The target was a HicB-like antitoxin of toxin-antitoxin system domain-containing protein, possibly just one domain of it: MEFTAVYIEVPEGFIAFVEELPGVNTQGETLQEARENLQEATAMVLEANRELAEQSLAGKTVVKEQFVPVP

The starting binder was a nanobody of 125 residues: QVQLVETGGGLVQAGGSLRLSCAASGRTSEIGDMAWFRQAPGTEREFVALISRRGNTLYADSVKGRFVISRDNDKNMAYLQMNSLKSEDTAIYYCGAIRGSSGRFPRNPANVDYWGQGTQVTVSS

The site was a helical stretch of the target from Glu36 to Gln55, together with Asn25 and Thr26 on a nearby strand. It combined acidic residues (Glu36, Glu40, Glu47 and Glu51) with a nonpolar patch (Ala41, Met44, Val45, Ala48 and Leu52), and the nanobody met it with its CDR2 and CDR3 loops. Residues are numbered sequentially along each chain, not by an antibody scheme. All structures and effects described here came from computational scoring of the interface, not from experiment.

The first round changed the binder's Arg54 to Thr. This CDR2 arginine had lain against the target's Glu36, Asn37 and Glu40, forming salt bridges with the glutamates and a hydrogen bond with the asparagine. The variant scored far below the starting design and was dropped. It could not be placed reliably on the target, probably because a short, neutral threonine offers neither the reach nor the charge to pair with those acids.

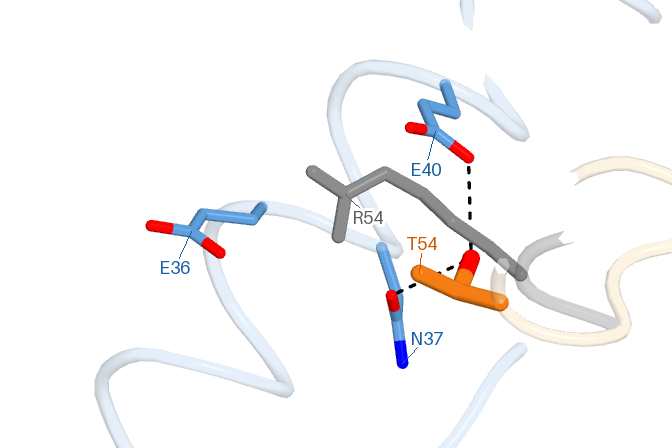
Arg54 to Thr beside the target's Glu36, Asn37 and Glu40, with the old side chain in gray, the new one in orange and target residues in blue. Each close-up shows one of several predicted models, with close polar atoms joined by dashes; a bond that most other predictions lack is treated as absent in the text.

The second round combined Leu58 to Tyr in CDR2 with Gly103 to Thr, Arg107 to Thr and Asn108 to Arg in CDR3. Leu58 had rested on the target's Met44, Val45 and Ala48, and Gly103 had grazed Glu47. Arg107 had leaned on the target's Glu51 and Leu52, and both it and Asn108 had made backbone hydrogen bonds to Glu51. The combination outperformed the start in silico and became the working design.

Tyr58 kept the leucine's contacts, extended to the target's Asn49 and Leu52, and hydrogen-bonded to Asn49. Arg108 formed a salt bridge with the target's Glu51, Thr107 met Ala48 and made a backbone hydrogen bond to Gln55, and Thr103 had no lasting partner. Elsewhere, the binder's Leu50 settled on the target's Met44, and its Asp33 came close to the like-charged Glu40. Wider nonpolar coverage and the new charge pair plausibly helped, but this round could not apportion the credit.

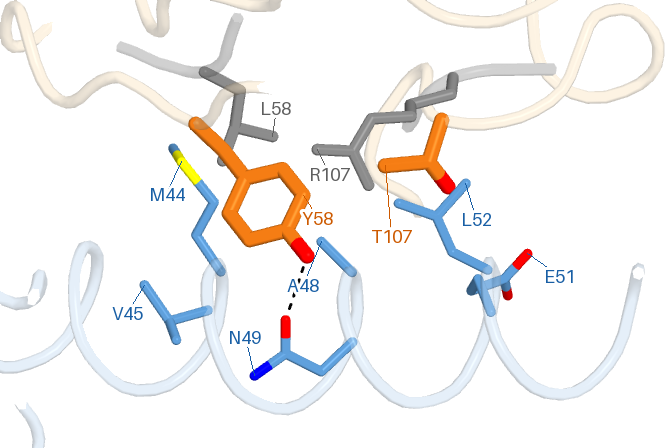
Leu58 to Tyr and Arg107 to Thr, with the target's Met44, Val45, Ala48, Asn49, Glu51 and Leu52.

Next came Asn111 to His, at a CDR3 position that had only brushed the target's Glu51. Predicted binding was much weaker, so the asparagine stayed. No dependable binding geometry emerged, and so faint an original contact did not explain so large a loss.

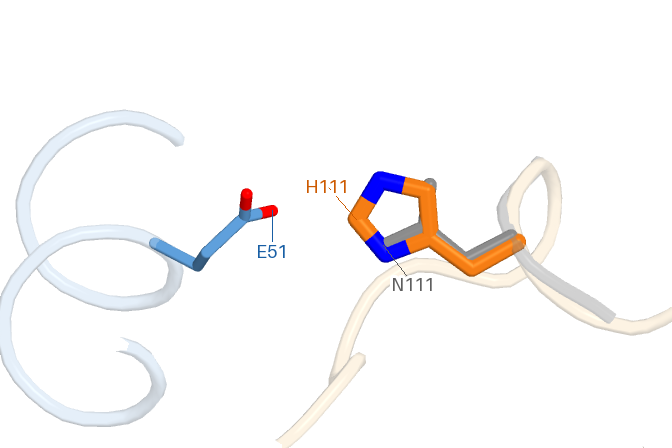
Asn111 to His, laid onto the earlier design's pose near the target's Glu51.

Round four changed Asn56 to Asp in CDR2. The asparagine had hydrogen-bonded to the target's Thr26, Glu40 and Asn37 backbone while resting against Ala41 and Met44. This variant ranked far worse than the working design, and its placement was uncertain. Aspartate has nearly the same shape, but its side chain cannot donate a hydrogen bond, and its negative charge would probably repel the target's Glu40.

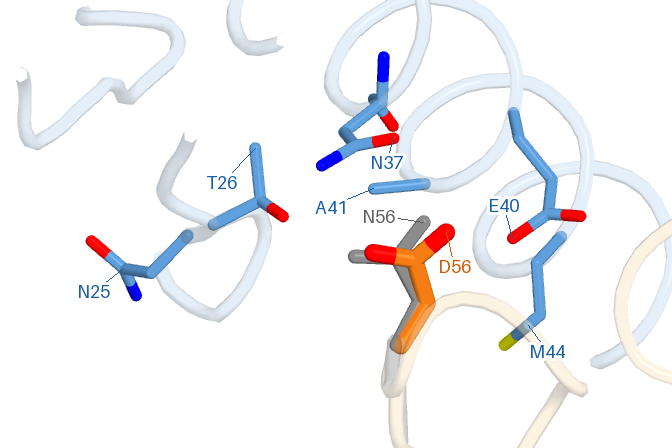
Asn56 to Asp, laid onto the earlier design's pose among the target's Asn25, Thr26, Asn37, Glu40, Ala41 and Met44.

In round five, the edit was Asp33 to Ser, at the CDR1 residue whose negative charge had sat near the target's Glu40. The predicted effect was positive, and the serine was carried forward. It made no stable contact itself, but the binder's Arg104 gained a salt bridge with the target's Glu47. The binder's Phe105 left the target's Ala43, came against Glu40 and made a backbone hydrogen bond to Glu47. Relieving the repulsion probably let CDR3 settle more favorably.

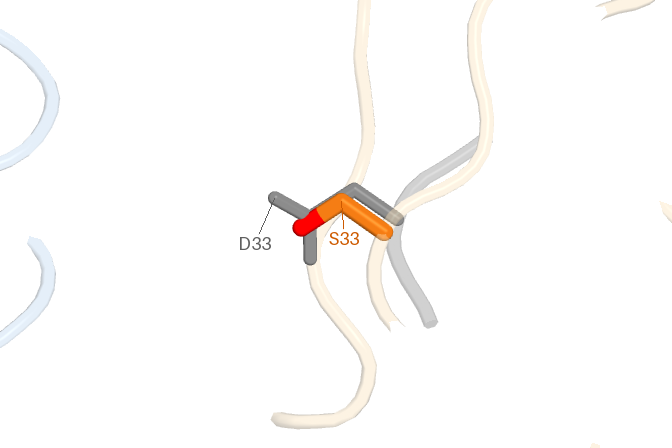
Asp33 to Ser, with no target residue close enough to be drawn.

Round six tried Gly100 to Pro in CDR3, where the glycine had no regular contact with the target. It scored below the working design and was not kept. Proline made no lasting contact either, and the salt bridge from the binder's Arg104 to the target's Glu51 disappeared. Its ring restricts the backbone, which may have disfavored a loop shape that glycine allowed.

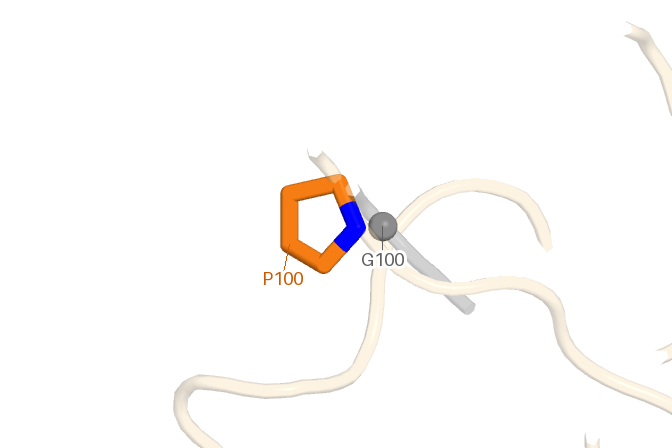
Gly100 to Pro, with no target residue near enough to show.

Round seven changed Leu50 to Pro at the start of CDR2, where the leucine had pressed on the target's Met44. The variant underperformed in silico, so leucine remained. Proline did not hold that contact, the binder's Asn56 and Tyr58 also lost their packing on Met44, and its Arg54 no longer lay snugly against the target's Glu36. The shorter, rigid residue probably removed support for the surrounding loop.

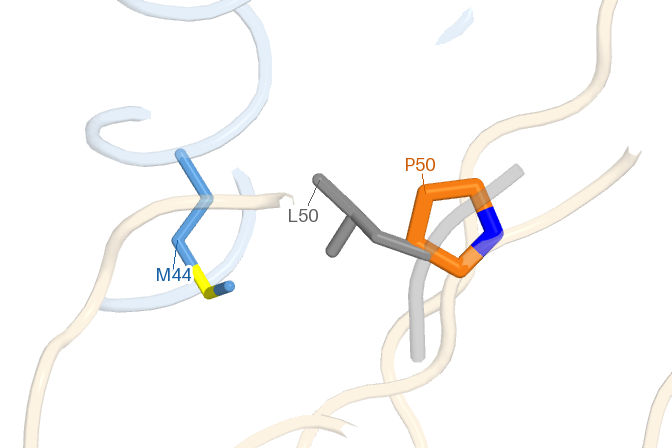
Leu50 to Pro opposite the target's Met44.

The eighth round tested Tyr58 to Arg. The binder's tyrosine had covered the target's Met44, Val45, Ala48 and Leu52 and hydrogen-bonded to Asn49. The arginine version ranked far worse and gave no trustworthy model of the complex. Although the site was acidic overall, this patch was largely nonpolar, and a flexible, charged side chain was probably a poor substitute for an aromatic ring.

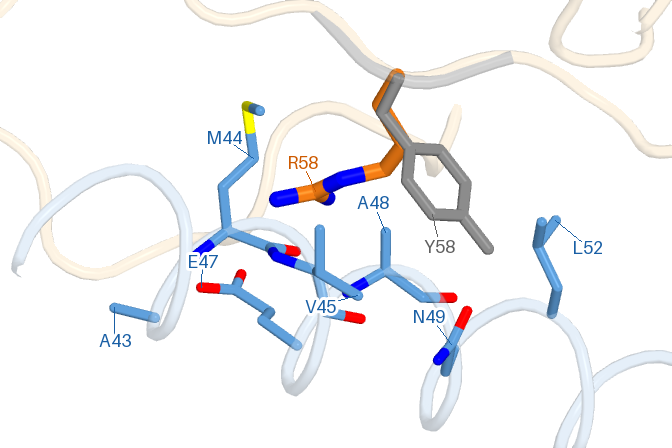
Tyr58 to Arg, laid onto the earlier design's pose by the target's Met44, Val45, Ala48, Asn49 and Leu52.

Round nine returned to Asn111 to His, now in a binder carrying Ser33, where the asparagine had no consistent target contact. This variant scored above the working design and replaced it. The histidine ring lay against the target's Glu51, which may account for the gain. The only sequence difference from round three was at the binder's position 33, so the edit's predicted value appeared to depend on its background, perhaps through the resettling of CDR3.

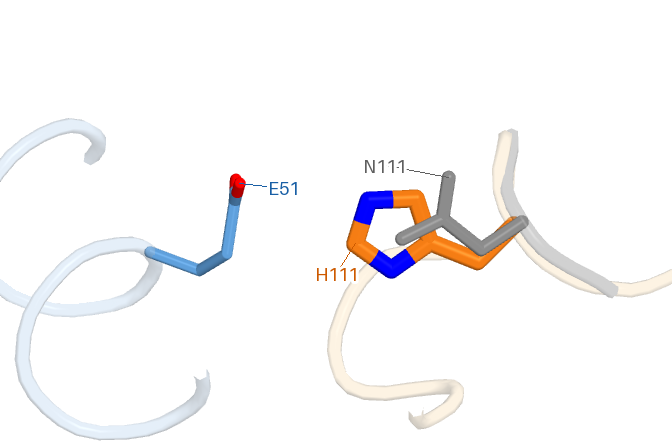
Asn111 to His next to the target's Glu51.

Round ten made the edit Leu50 to Val, again at the binder residue resting on the target's Met44. Predicted binding was far weaker, and the edit was discarded. Valine lost touch with Met44, as did the binder's Tyr58. Taken with the proline result, this suggested that the position needed leucine's length as well as its nonpolar character.

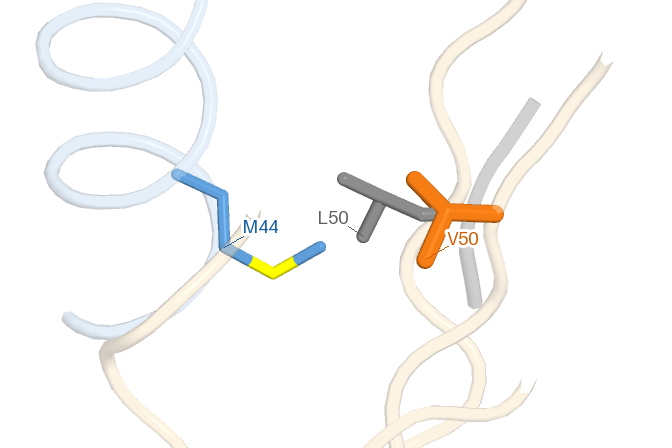
Leu50 to Val facing the target's Met44.

Round eleven combined Tyr58 to Leu, Thr103 to Arg, Pro106 to Leu and Arg108 to Gly. Tyr58 had spanned the nonpolar patch and bonded to the target's Asn49, Thr103 had skimmed Glu47, and Pro106 had no persistent partner. Arg108 had formed a salt bridge and a hydrogen bond with the target's Glu51 and touched Gln55. The set scored far below the working design, and no clear binding arrangement was found. Losing the ring and the salt bridge may have mattered, but no single edit could be blamed from this round.

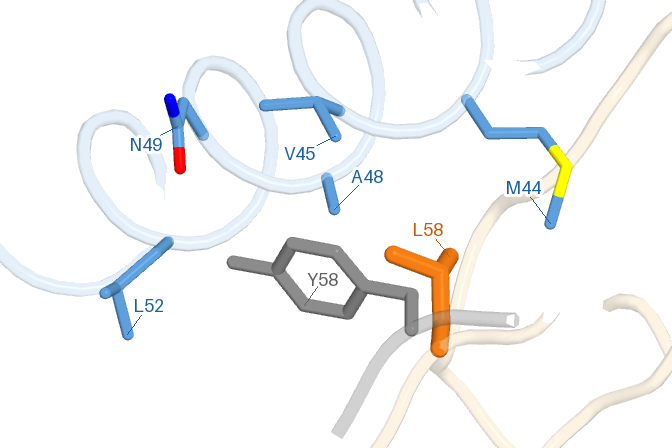
Tyr58 to Leu, with the target's Met44, Val45, Ala48, Asn49 and Leu52.

In round twelve, the edit was Arg54 to Glu, where the binder's arginine still paired with the target's Glu36 and Glu40 and bonded to Asn37. The predicted effect was strongly negative, and arginine was retained. The variant had no well-defined position on the target, as might be expected when attraction to those glutamates turns into repulsion.

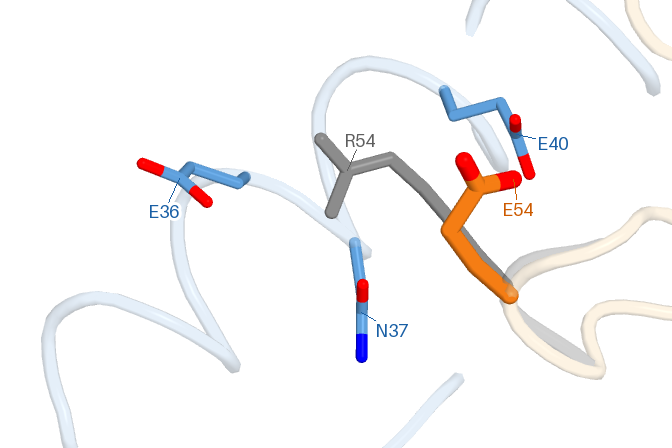
Arg54 to Glu, laid onto the earlier design's pose beside the target's Glu36, Asn37 and Glu40.

Round thirteen repeated Gly100 to Pro, now with His111 present and the glycine still making no sustained target contact. It ranked far worse and was set aside. Proline again found no partner, and this time the binder's His111 came away from the target's Glu51. In both backgrounds another CDR3 residue had lost a contact, which pointed to an indirect effect on loop shape.

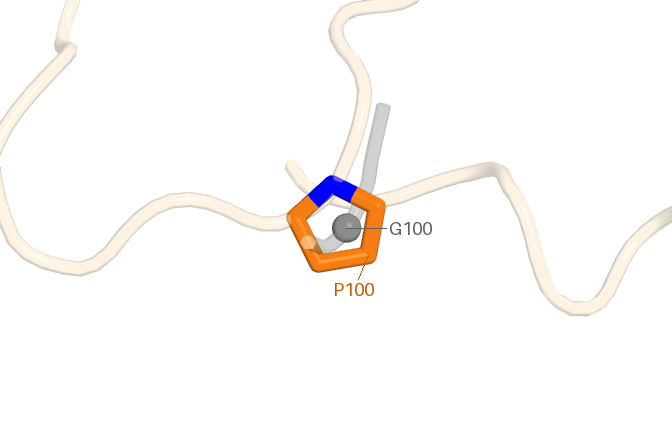
Gly100 to Pro, with no target residue within drawing distance.

Round fourteen tested Tyr58 to Leu alone, at the binder residue that stretched from the target's Met44 to Asn49 and Leu52. The variant heavily underperformed the working design in silico, so tyrosine stayed. Leucine still touched the target's Met44, Val45 and Ala48, but not Asn49 or Leu52. The binder's Leu50 and His111 lost their contacts, and Thr107 traded the target's Ala48 for hydrogen bonds to Glu51. This isolated the tyrosine's value in this background, which probably lay in its reach and its hydroxyl group.

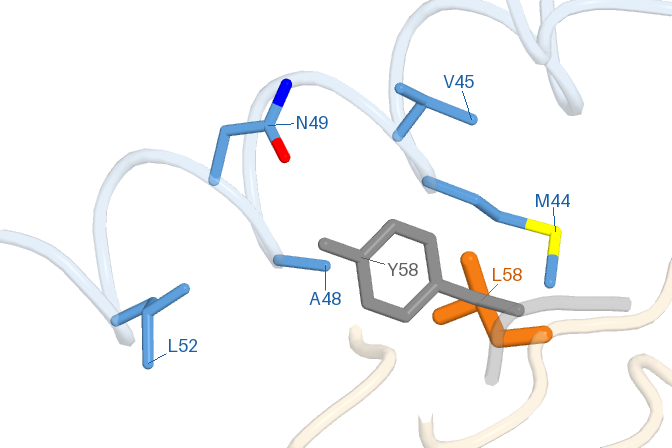
Tyr58 to Leu over the target's Met44, Val45, Ala48, Asn49 and Leu52.

Round fifteen changed Arg54 to Asn, at the binder's link to the target's Glu36, Asn37 and Glu40. It scored far below the working design and could not be positioned with any certainty. Asparagine can hydrogen-bond, but like threonine and glutamate it lacks arginine's length and positive charge, the likely requirements here.

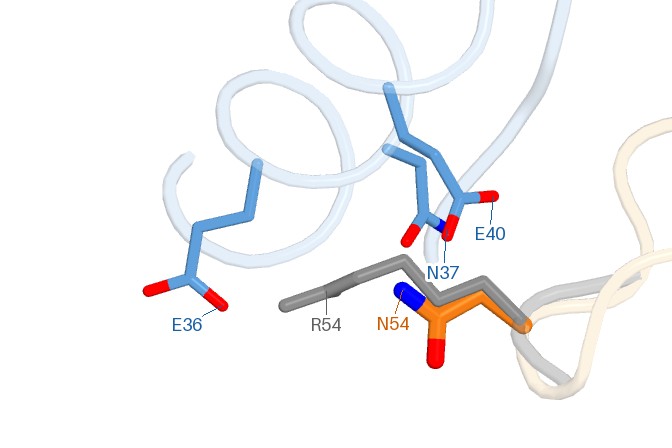
Arg54 to Asn, laid onto the earlier design's pose near the target's Glu36, Asn37 and Glu40.

The sixteenth round tried Phe105 to Arg in CDR3. The phenylalanine had nestled against the target's Glu40, Ala43, Met44 and Glu47, with a backbone hydrogen bond to Glu47. Predicted binding was much weaker, and the edit was rejected. The modelled complex was unreliable, suggesting that the ring's flat, nonpolar surface mattered more than any charge pairing arginine could offer.

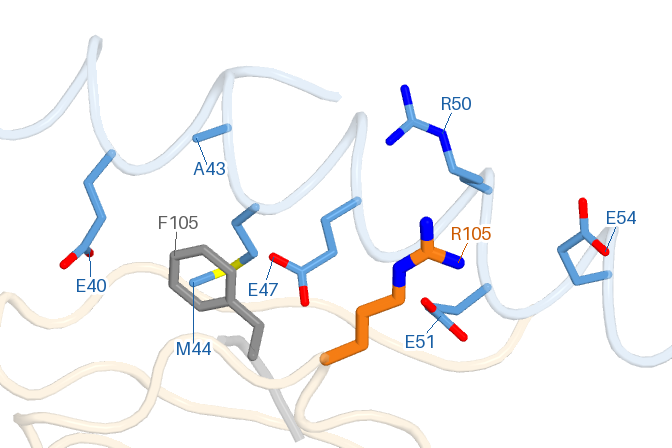
Phe105 to Arg, laid onto the earlier design's pose with the target's Glu40, Ala43, Met44, Glu47 and Glu51.

Round seventeen changed Thr107 to Leu, where the binder's threonine had sat against the target's Ala48. The variant ranked far worse, with no convincing placement, and threonine was kept. Size alone was an incomplete explanation, since the starting design had held arginine here, though a branched leucine may have fitted the remodelled loop poorly.

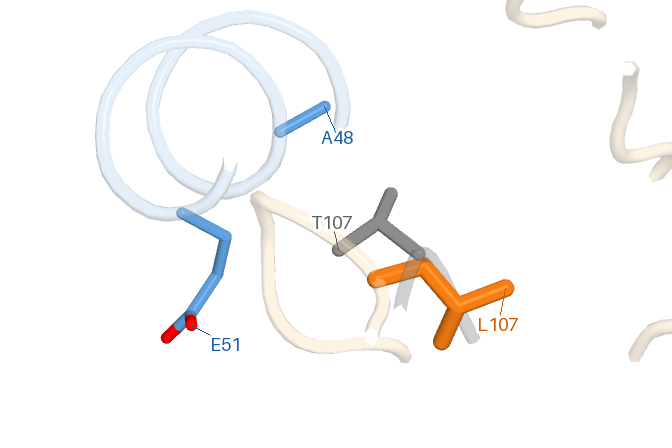
Thr107 to Leu, laid onto the earlier design's pose by the target's Ala48 and Glu51.

Round eighteen made the edit Ile98 to Thr at the base of CDR3, where the isoleucine had no stable contact with the target. It outperformed the working design in silico and was adopted. Threonine had no such contact either, so the interface contacts did not explain the gain.

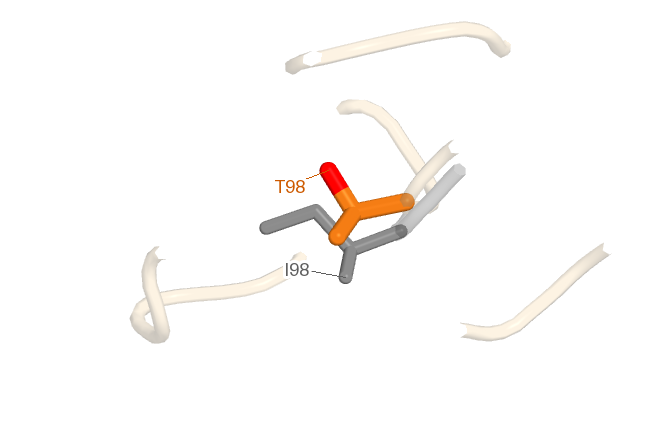
Ile98 to Thr, with no target residue close enough to appear.

That variant was the best overall and ranked far better than the start, although its predicted interface carried only moderate confidence. It contained Asp33 to Ser, Leu58 to Tyr, Ile98 to Thr, Gly103 to Thr, Arg107 to Thr, Asn108 to Arg and Asn111 to His.

Its sequence was: QVQLVETGGGLVQAGGSLRLSCAASGRTSEIGSMAWFRQAPGTEREFVALISRRGNTYYADSVKGRFVISRDNDKNMAYLQMNSLKSEDTAIYYCGATRGSSTRFPTRPAHVDYWGQGTQVTVSS

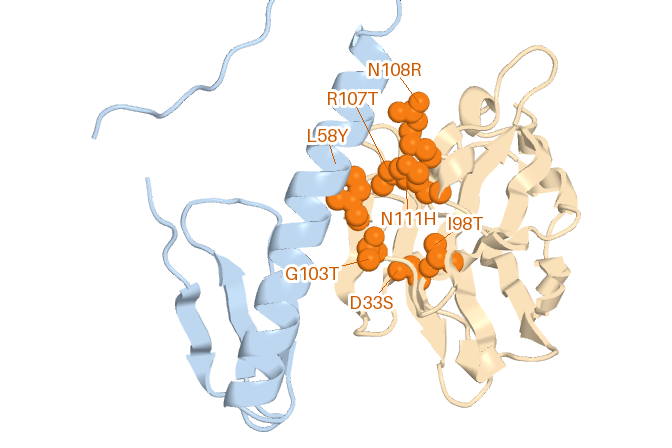
The whole final complex, with the target in pale blue, the binder in pale orange and side chains that differ from the start as orange spheres.

For this target, the predictions favored a binder that matched each part of the site separately. At one end, they called for a long, positive Arg54 against the target's Glu36 and Glu40, and a neutral hydrogen-bond donor, Asn56, by Thr26 and Asn37. The binder's Ser52 also bonded to the target's Glu40, but was never varied. In the middle, they favored Leu50 and the rings of Tyr58 and Phe105 around the target's Met44, with the tyrosine reaching Asn49 and Leu52 and the compact Thr107 on Ala48. At the other end, the binder's Arg104 paired with the target's Glu47 and Glu51, and Arg108 and His111 joined it at Glu51. Neither arginine was tested alone, and the histidine helped only once Ser33 was present.

The predictions disfavored acidic binder residues near the target's Glu40, whether at position 33, 54 or 56, and arginine in place of either aromatic ring. They also argued against shorter side chains at 50, 54 or 58, leucine at 107, and proline in place of Gly100.